The target was the BRCT domain of DNA ligase from Chlorobium phaeovibrioides: LVNTNFEGLTVVFTGGLQRHDRSSAGELVVARGGIVVSTVSKKTGLVVAGKEAGSKLEKARKLGLRIITEDEFDALL

The starting binder was a 122-residue nanobody: QVQLVESGGGLVQPGGSLRLSCAASGRTFGLSSFWAMAWFRQAPGQGLEAVATILRRGGRTYYADSVKGRFTISRDNSKNTLYLQMNSLRAEDTAVYYCAALWWDYDDEDYWGQGTLVTVSS

Structure prediction before any mutation:
Amino acid sequence: LVNTNFEGLTVVFTGGLQRHDRSSAGELVVARGGIVVSTVSKKTGLVVAGKEAGSKLEKARKLGLRIITEDEFDALL
Amino acid sequence: QVQLVESGGGLVQPGGSLRLSCAASGRTFGLSSFWAMAWFRQAPGQGLEAVATILRRGGRTYYADSVKGRFTISRDNSKNTLYLQMNSLRAEDTAVYYCAALWWDYDDEDYWGQGTLVTVSS
């Protein structure tokens, strides 16, 4: 692993990122011990919301999940 | 659509080996919409655990610490098949194992197989 910054976290991406494509964003999380899946649930540890985020962002808000921006995501790398 | 079918599960003694297969049909592993393929597992009363991931681009692999050194994920694009070689099995590896094709930033959900049971017991 590169580090353990995402260890134990299930991460969901919604919307488009400006500095990462799909593959590189997923790899950044996995390389740091995290899990990336498409489904938002009560067990989701982190939602990264990019441009034009959709229904997953709304579900994350309803569930009170941790939602961050791309800049905040980059700061956690 | 993609259909994923796991096989190769069964009963095995501790220390034994199994090889799981995940055959894809419909659209193939070569589709640009997937960024990774992975094996997950769920033991009774436990949450879902990511076991091993193989990235579509470059084929880089990642493993849970609990299986590192014992399990190997691989794929054969010509057969549209993902594999998990499981060596030195322990009772703690008992779980239903799921194959998944992972998608990001879409209203579409990840694609999951139906699961194959692995039981490690004397």

The site spanned a helical face of the target, from Arg22 to Ala31, and a loop from Ile35 to Thr39. Binder Trp35 in CDR1 lay against both, CDR2 met the helix, and CDR3 reached target Asp21, Arg22, Ser38 and Lys56. The binder's framework covered target Ile35 and Val37. Numbering is sequential along each chain and follows no antibody scheme. All structures and binding effects were computed, not measured.

## Mutant 1: R60K/W104D

Binder Arg60 formed a salt bridge with target Glu27, and Trp104 rested against target Asp21 and Arg22. On evaluation, R60K/W104D was predicted to bind about as strongly as the parent, the best design so far, which was retained. Lys60 made no lasting contact, Asp104 hydrogen-bonded to the backbone of target Ser23, and binder Thr53 gained packing against target Val30. Gains may have offset losses.

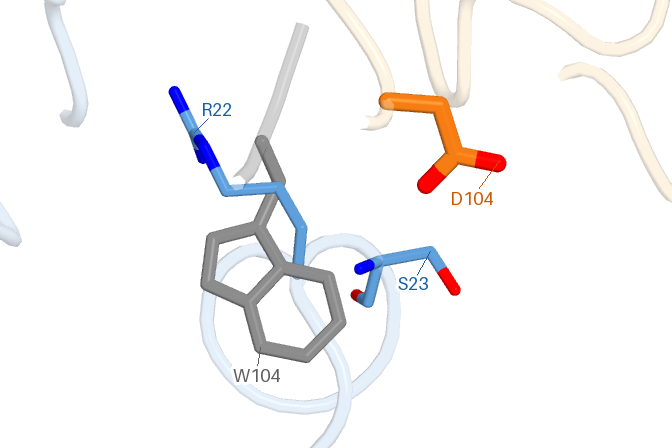
W104D beside target Arg22 and Ser23, with the old side chain gray, the new one orange and the target's residues blue. The close-ups each come from a single predicted structure, whose polar contacts are dashed; the text counts only contacts that most of the models share.

## Mutant 2: L102R/D110Y

In CDR3, Leu102 grazed target Val36, while Asp110 hydrogen-bonded to the backbone and side chain of target Ser38. With L102R/D110Y, predicted binding worsened. The mutant could not be placed reliably, leaving its contacts unknown. Tyrosine may have disrupted the Ser38 bonds, or charged arginine may have suited the hydrophobic loop poorly.

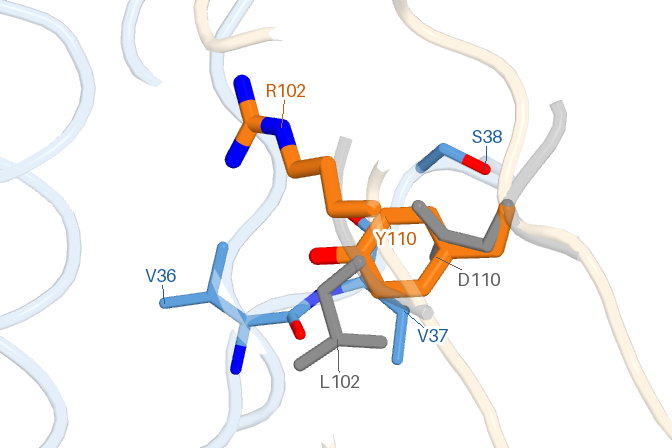
L102R/D110Y laid onto the parent's pose, with target Val36, Val37 and Ser38.

## Mutant 3: Y62V/L102N

Tyr62 in CDR2 covered target Val30 and Ala31, and Leu102 lay at the edge of target Val36. Carrying Y62V/L102N, the binder formed a weaker modelled interaction than the parent. Its position was uncertain, but both swaps removed nonpolar surface that probably suited these hydrophobic neighbors.

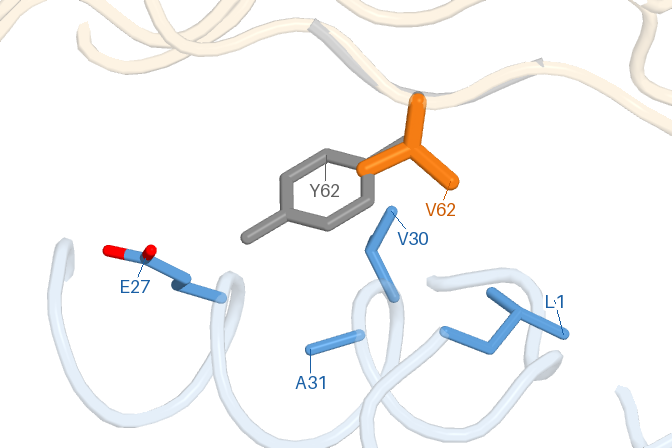
Y62V laid onto the parent's pose, with target Leu1, Glu27, Val30 and Ala31.

## Mutant 4: Y62F/D110P

These swaps replaced binder Tyr62, over target Val30 and Ala31, and Asp110, the partner of target Ser38. With Y62F/D110P in place, the binder was expected to bind worse. No dependable complex emerged. Phenylalanine removed only a hydroxyl, whereas proline removed a carboxylate and the backbone NH, making it the likelier, though unproven, cause.

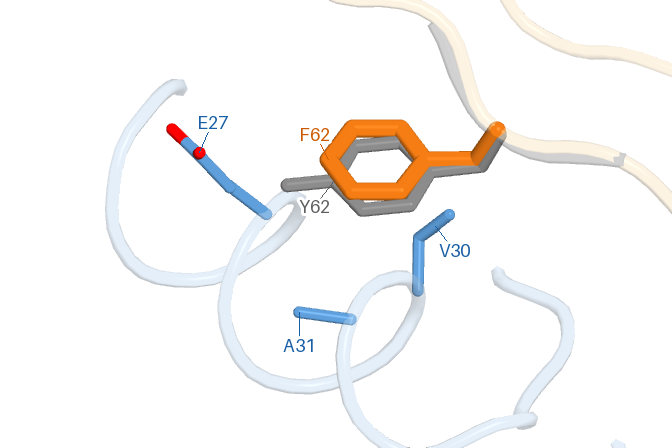
Y62F laid onto the parent's pose, with target Glu27, Val30 and Ala31.

## Mutant 5: W35Y/M37T

In CDR1, Trp35 pressed against target Ser23, Gly26, Val30 and Val36, while Met37 had no persistent target contact. All told, W35Y/M37T was predicted to bind more weakly. Its contacts could not be assigned. The short, branched threonine might have altered the nanobody's own packing, but this pair alone could not separate the swaps.

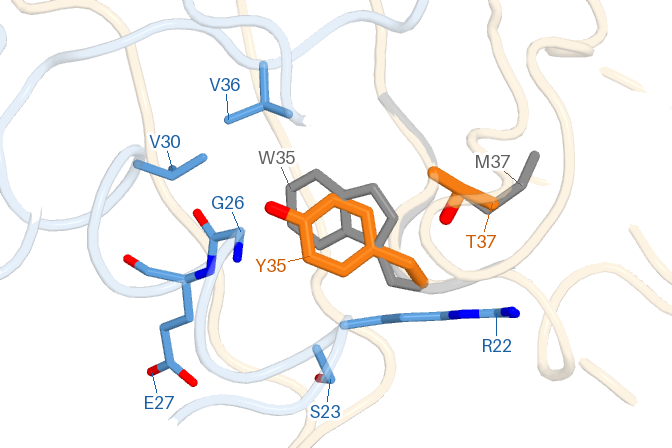
W35Y/M37T laid onto the parent's pose, with target Arg22, Ser23, Gly26, Glu27, Val30 and Val36.

## Mutant 6: R60N/E109N

Binder Arg60 paired with target Glu27, and Glu109 in CDR3 brushed target Ser38. R60N/E109N yielded a binder computed to grip less firmly than the parent. Its geometry was unresolved. Losing the salt bridge seemed an incomplete explanation, since mutant 1 had lost it without a net penalty.

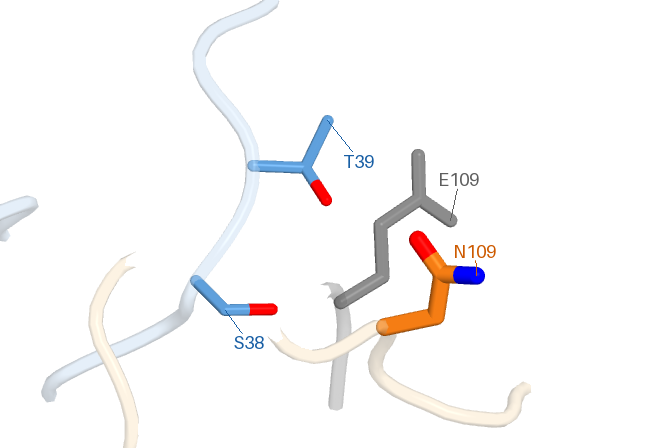
E109N with target Ser38 and Thr39.

## Mutant 7: S33Y/E109S

Ser33 in CDR1 had no regular target partner, and Glu109 only skimmed target Ser38. On evaluation, S33Y/E109S was predicted to bind more weakly than the parent. No trustworthy placement was found, and the sparse original contacts did not explain the loss.

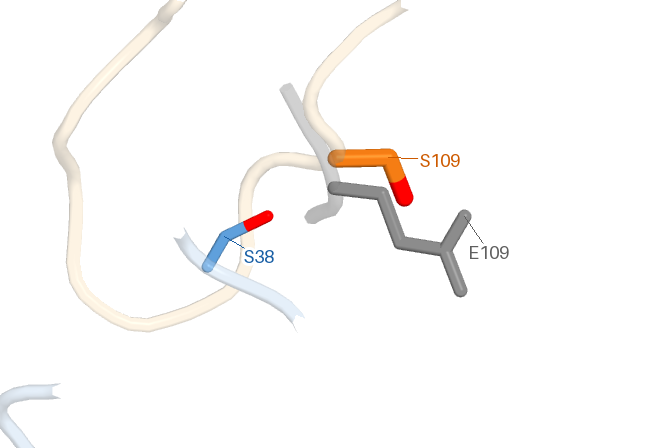
E109S with target Ser38.

## Mutant 8: D105N/D108P

In CDR3, Asp105 lightly touched target Arg22, as Asp108 did target Ser38 and Lys56. Computed binding worsened with D105N/D108P. The complex was poorly defined. Removing negative charge near basic target residues may have cost attraction, or proline may have constrained the loop unfavorably.

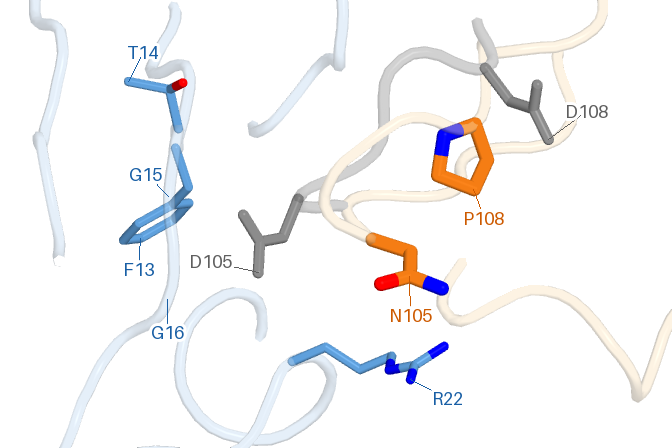
D105N/D108P with target Phe13, Thr14, Gly15, Gly16 and Arg22.

## Mutant 9: S33T/R57W

Binder Ser33 lacked a stable contact, whereas Arg57 in CDR2 formed a salt bridge with target Asp21. Carrying S33T/R57W, the binder made a weaker predicted interaction than the parent. Its orientation was unclear, but tryptophan could not supply arginine's charge, a plausible source of the loss.

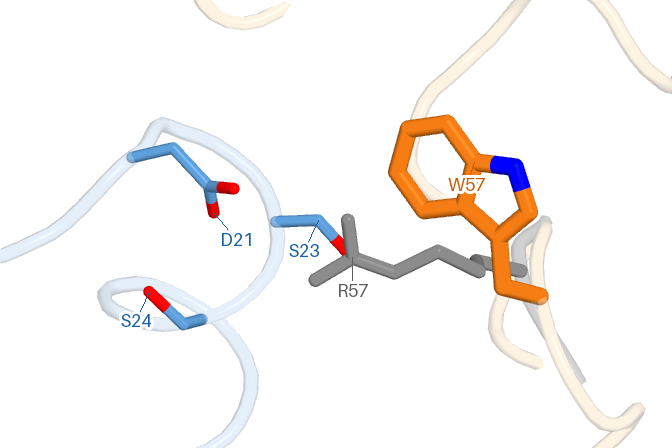
R57W laid onto the parent's pose, with target Asp21, Ser23 and Ser24.

## Mutant 10: W35Y/D105T

Binder Trp35 lay against target Ser23, Gly26, Val30 and Val36, and Asp105 grazed target Arg22. With W35Y/D105T in place, the binder was expected to bind far better, and it became the parent.

Tyr35 kept those packing partners and added a hydrogen bond to the backbone of target Val36, while the Thr105 backbone bonded to target Arg22. The binder also shifted. Its Leu55 reached target Val30, its Tyr62 reached target Leu1, and Arg57 replaced Arg60 in the salt bridge with target Glu27.

Tyrosine probably suited this spot by combining an aromatic face with a hydroxyl able to reach the target backbone. Yet mutant 5 had also carried W35Y, so the accompanying swap mattered: M37T may have hurt, D105T may have helped, or both.

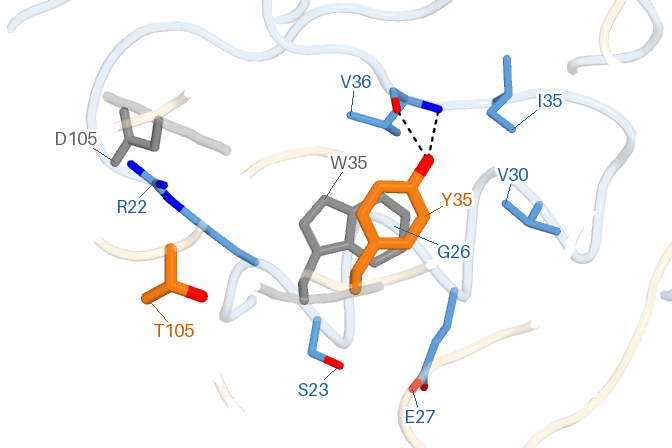
W35Y/D105T with target Arg22, Ser23, Gly26, Glu27, Val30, Ile35 and Val36.

## Mutant 11: L102N/Y106D

In the new parent, Leu102 packed against target Ile35, and Tyr106 just reached target Arg22. All told, L102N/Y106D was predicted to bind far more weakly. No reliable arrangement emerged. Polar asparagine was probably a poor partner for isoleucine, although losing the ring at 106 may also have mattered.

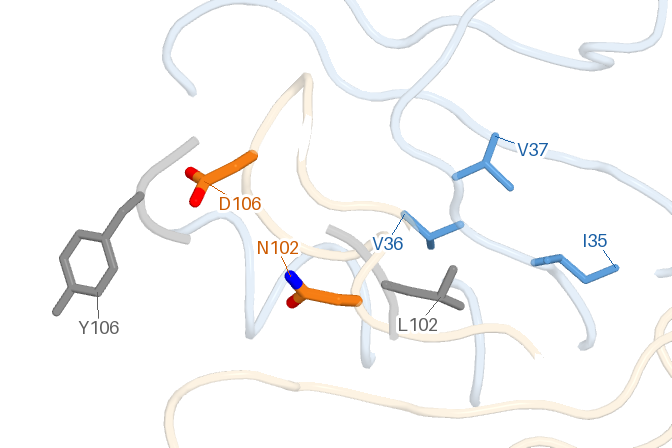
L102N/Y106D with target Ile35, Val36 and Val37.

## Mutant 12: Y106D/E109F

Binder Tyr106 and Glu109 made only glancing contact with target Arg22 and Ser38, respectively. Y106D/E109F yielded a binder modelled to grip far less firmly than the parent. Its contacts were indeterminate. Sharing Y106D with mutant 11 suggested that the tyrosine helped shape CDR3, but neither mutant isolated that swap.

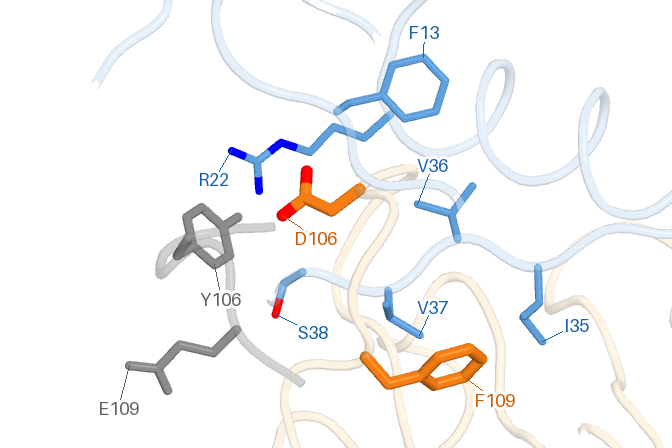
Y106D/E109F laid onto the parent's pose, with target Phe13, Arg22, Ile35, Val36, Val37 and Ser38.

## Mutant 13: L102F/D110N

Binder Leu102 rested on target Ile35, while Asp110 lay against target Val37 and Ser38 and hydrogen-bonded to the latter. On evaluation, L102F/D110N was predicted to bind far more weakly than the parent. It could not be positioned with certainty. Phenylalanine may have crowded the loop, or the neutral amide may have accepted hydrogen bonds less well than the carboxylate.

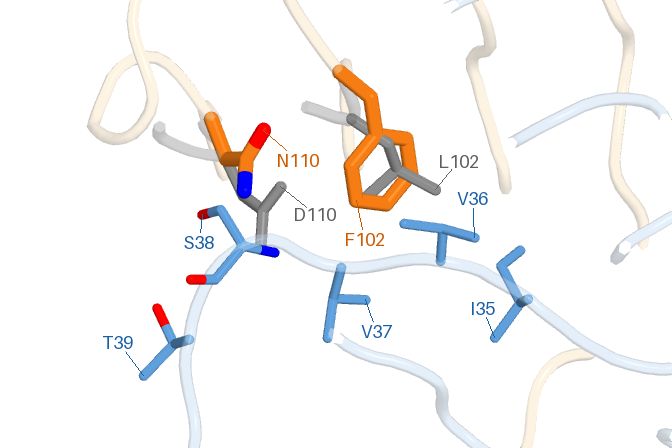
L102F/D110N laid onto the parent's pose, with target Ile35 through Thr39.

## Mutant 14: R57S/D110E

Binder Arg57 paired with target Glu27 and hydrogen-bonded to Ser24, while binder Asp110 held target Val37 and Ser38. Predicted binding worsened greatly with R57S/D110E. The new interface was undefined. Serine lacked arginine's reach and charge, and glutamate, though still acidic, may have been too long for the Ser38 bonds.

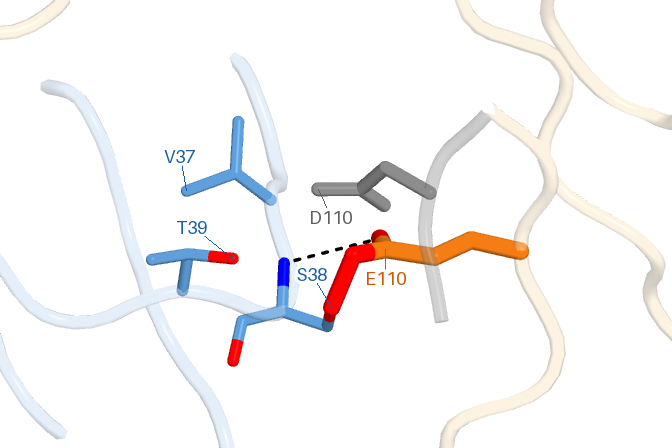
D110E with target Val37, Ser38 and Thr39.

## Mutant 15: D107S/E109K

In CDR3, Asp107 had no consistent target contact, and Glu109 brushed target Ser38. Carrying D107S/E109K, the binder formed a stronger computed interaction than the parent and replaced it. The Ser107 backbone hydrogen-bonded to target Arg22, Lys109 still only brushed Ser38, and binder Arg57 regained its salt bridge with target Asp21. Reducing charge repulsion within the acidic CDR3 may have let it settle better, although neither swap could be credited alone.

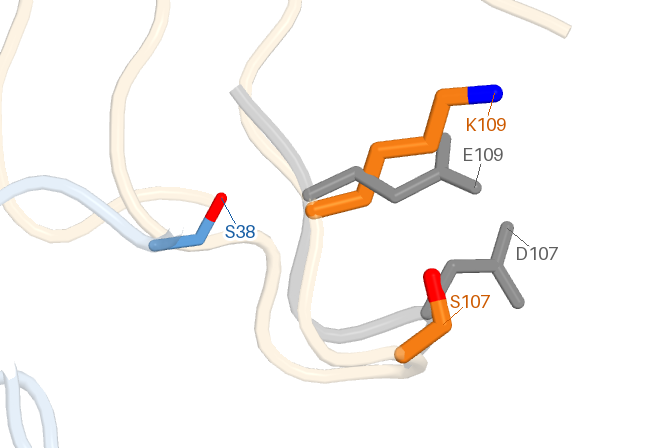
D107S/E109K with target Ser38.

## Mutant 16: A38G/R57T

Ala38 in CDR1 grazed target Ile35. Binder Arg57 bridged target Asp21 and Glu27, lay against Ser23 and hydrogen-bonded to Ser24. With A38G/R57T in place, the binder was expected to bind far worse. No credible placement resulted. Threonine probably could not sustain arginine's network, and glycine may have loosened the fold.

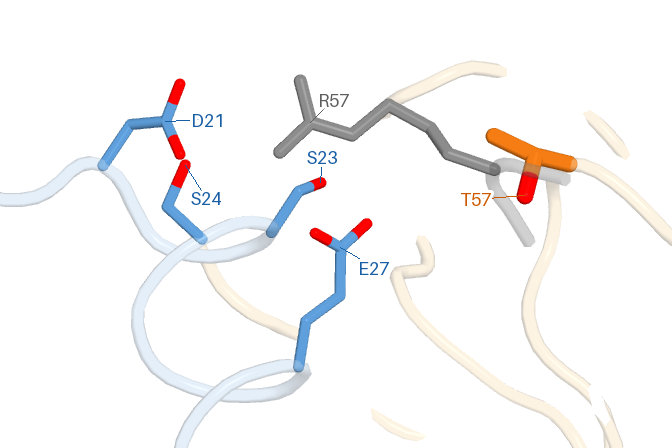
R57T laid onto the parent's pose, with target Asp21, Ser23, Ser24 and Glu27.

## What the target wants from a binder

The best design carried W35Y/D105T/D107S/E109K and was predicted, with a confidently modelled interface, to bind far better than the start: QVQLVESGGGLVQPGGSLRLSCAASGRTFGLSSFYAMAWFRQAPGQGLEAVATILRRGGRTYYADSVKGRFTISRDNSKNTLYLQMNSLRAEDTAVYYCAALWWTYSDKDYWGQGTLVTVSS

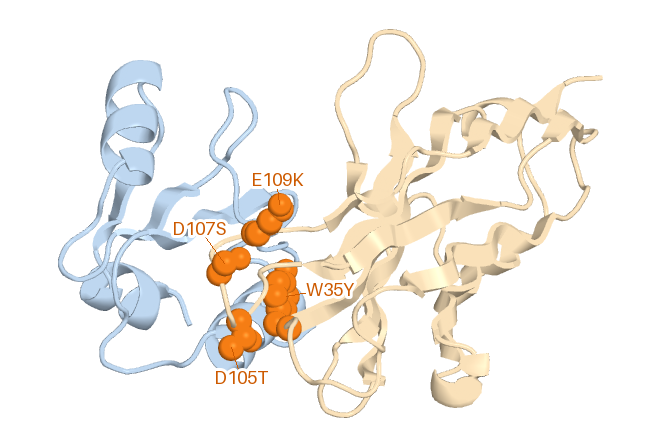
The whole final complex, with the target pale blue, the binder pale orange and side chains that differ from the start as orange spheres.

On the helical face, the predictions favored Tyr35 in the binder, packing across the helix and bonding to the backbone of target Val36. Binder Leu55 and Tyr62 supplied nonpolar cover for target Val30, and the long, positive Arg57 reached target Asp21 and Glu27.

Along the target loop, they favored an aliphatic Leu102 beside framework Phe40 and Ala50, all against target Ile35, and a short, acidic Asp110 for target Ser38. Elsewhere in CDR3, they favored small polar residues at 105 and 107, with lysine accepted at 109. This loop met target Arg22 through Trp103 packing, backbone bonds from Trp104 and Ser107, and a salt bridge from Asp108, which also paired with target Lys56.

The predictions argued against replacing binder Arg57, Leu102 or Asp110, even with a close relative of aspartate at 110, and against changing Tyr62 or placing aspartate at 106. Because every mutant carried two swaps, each preference remained an inference, and a swap from a losing pair could still belong in a better design.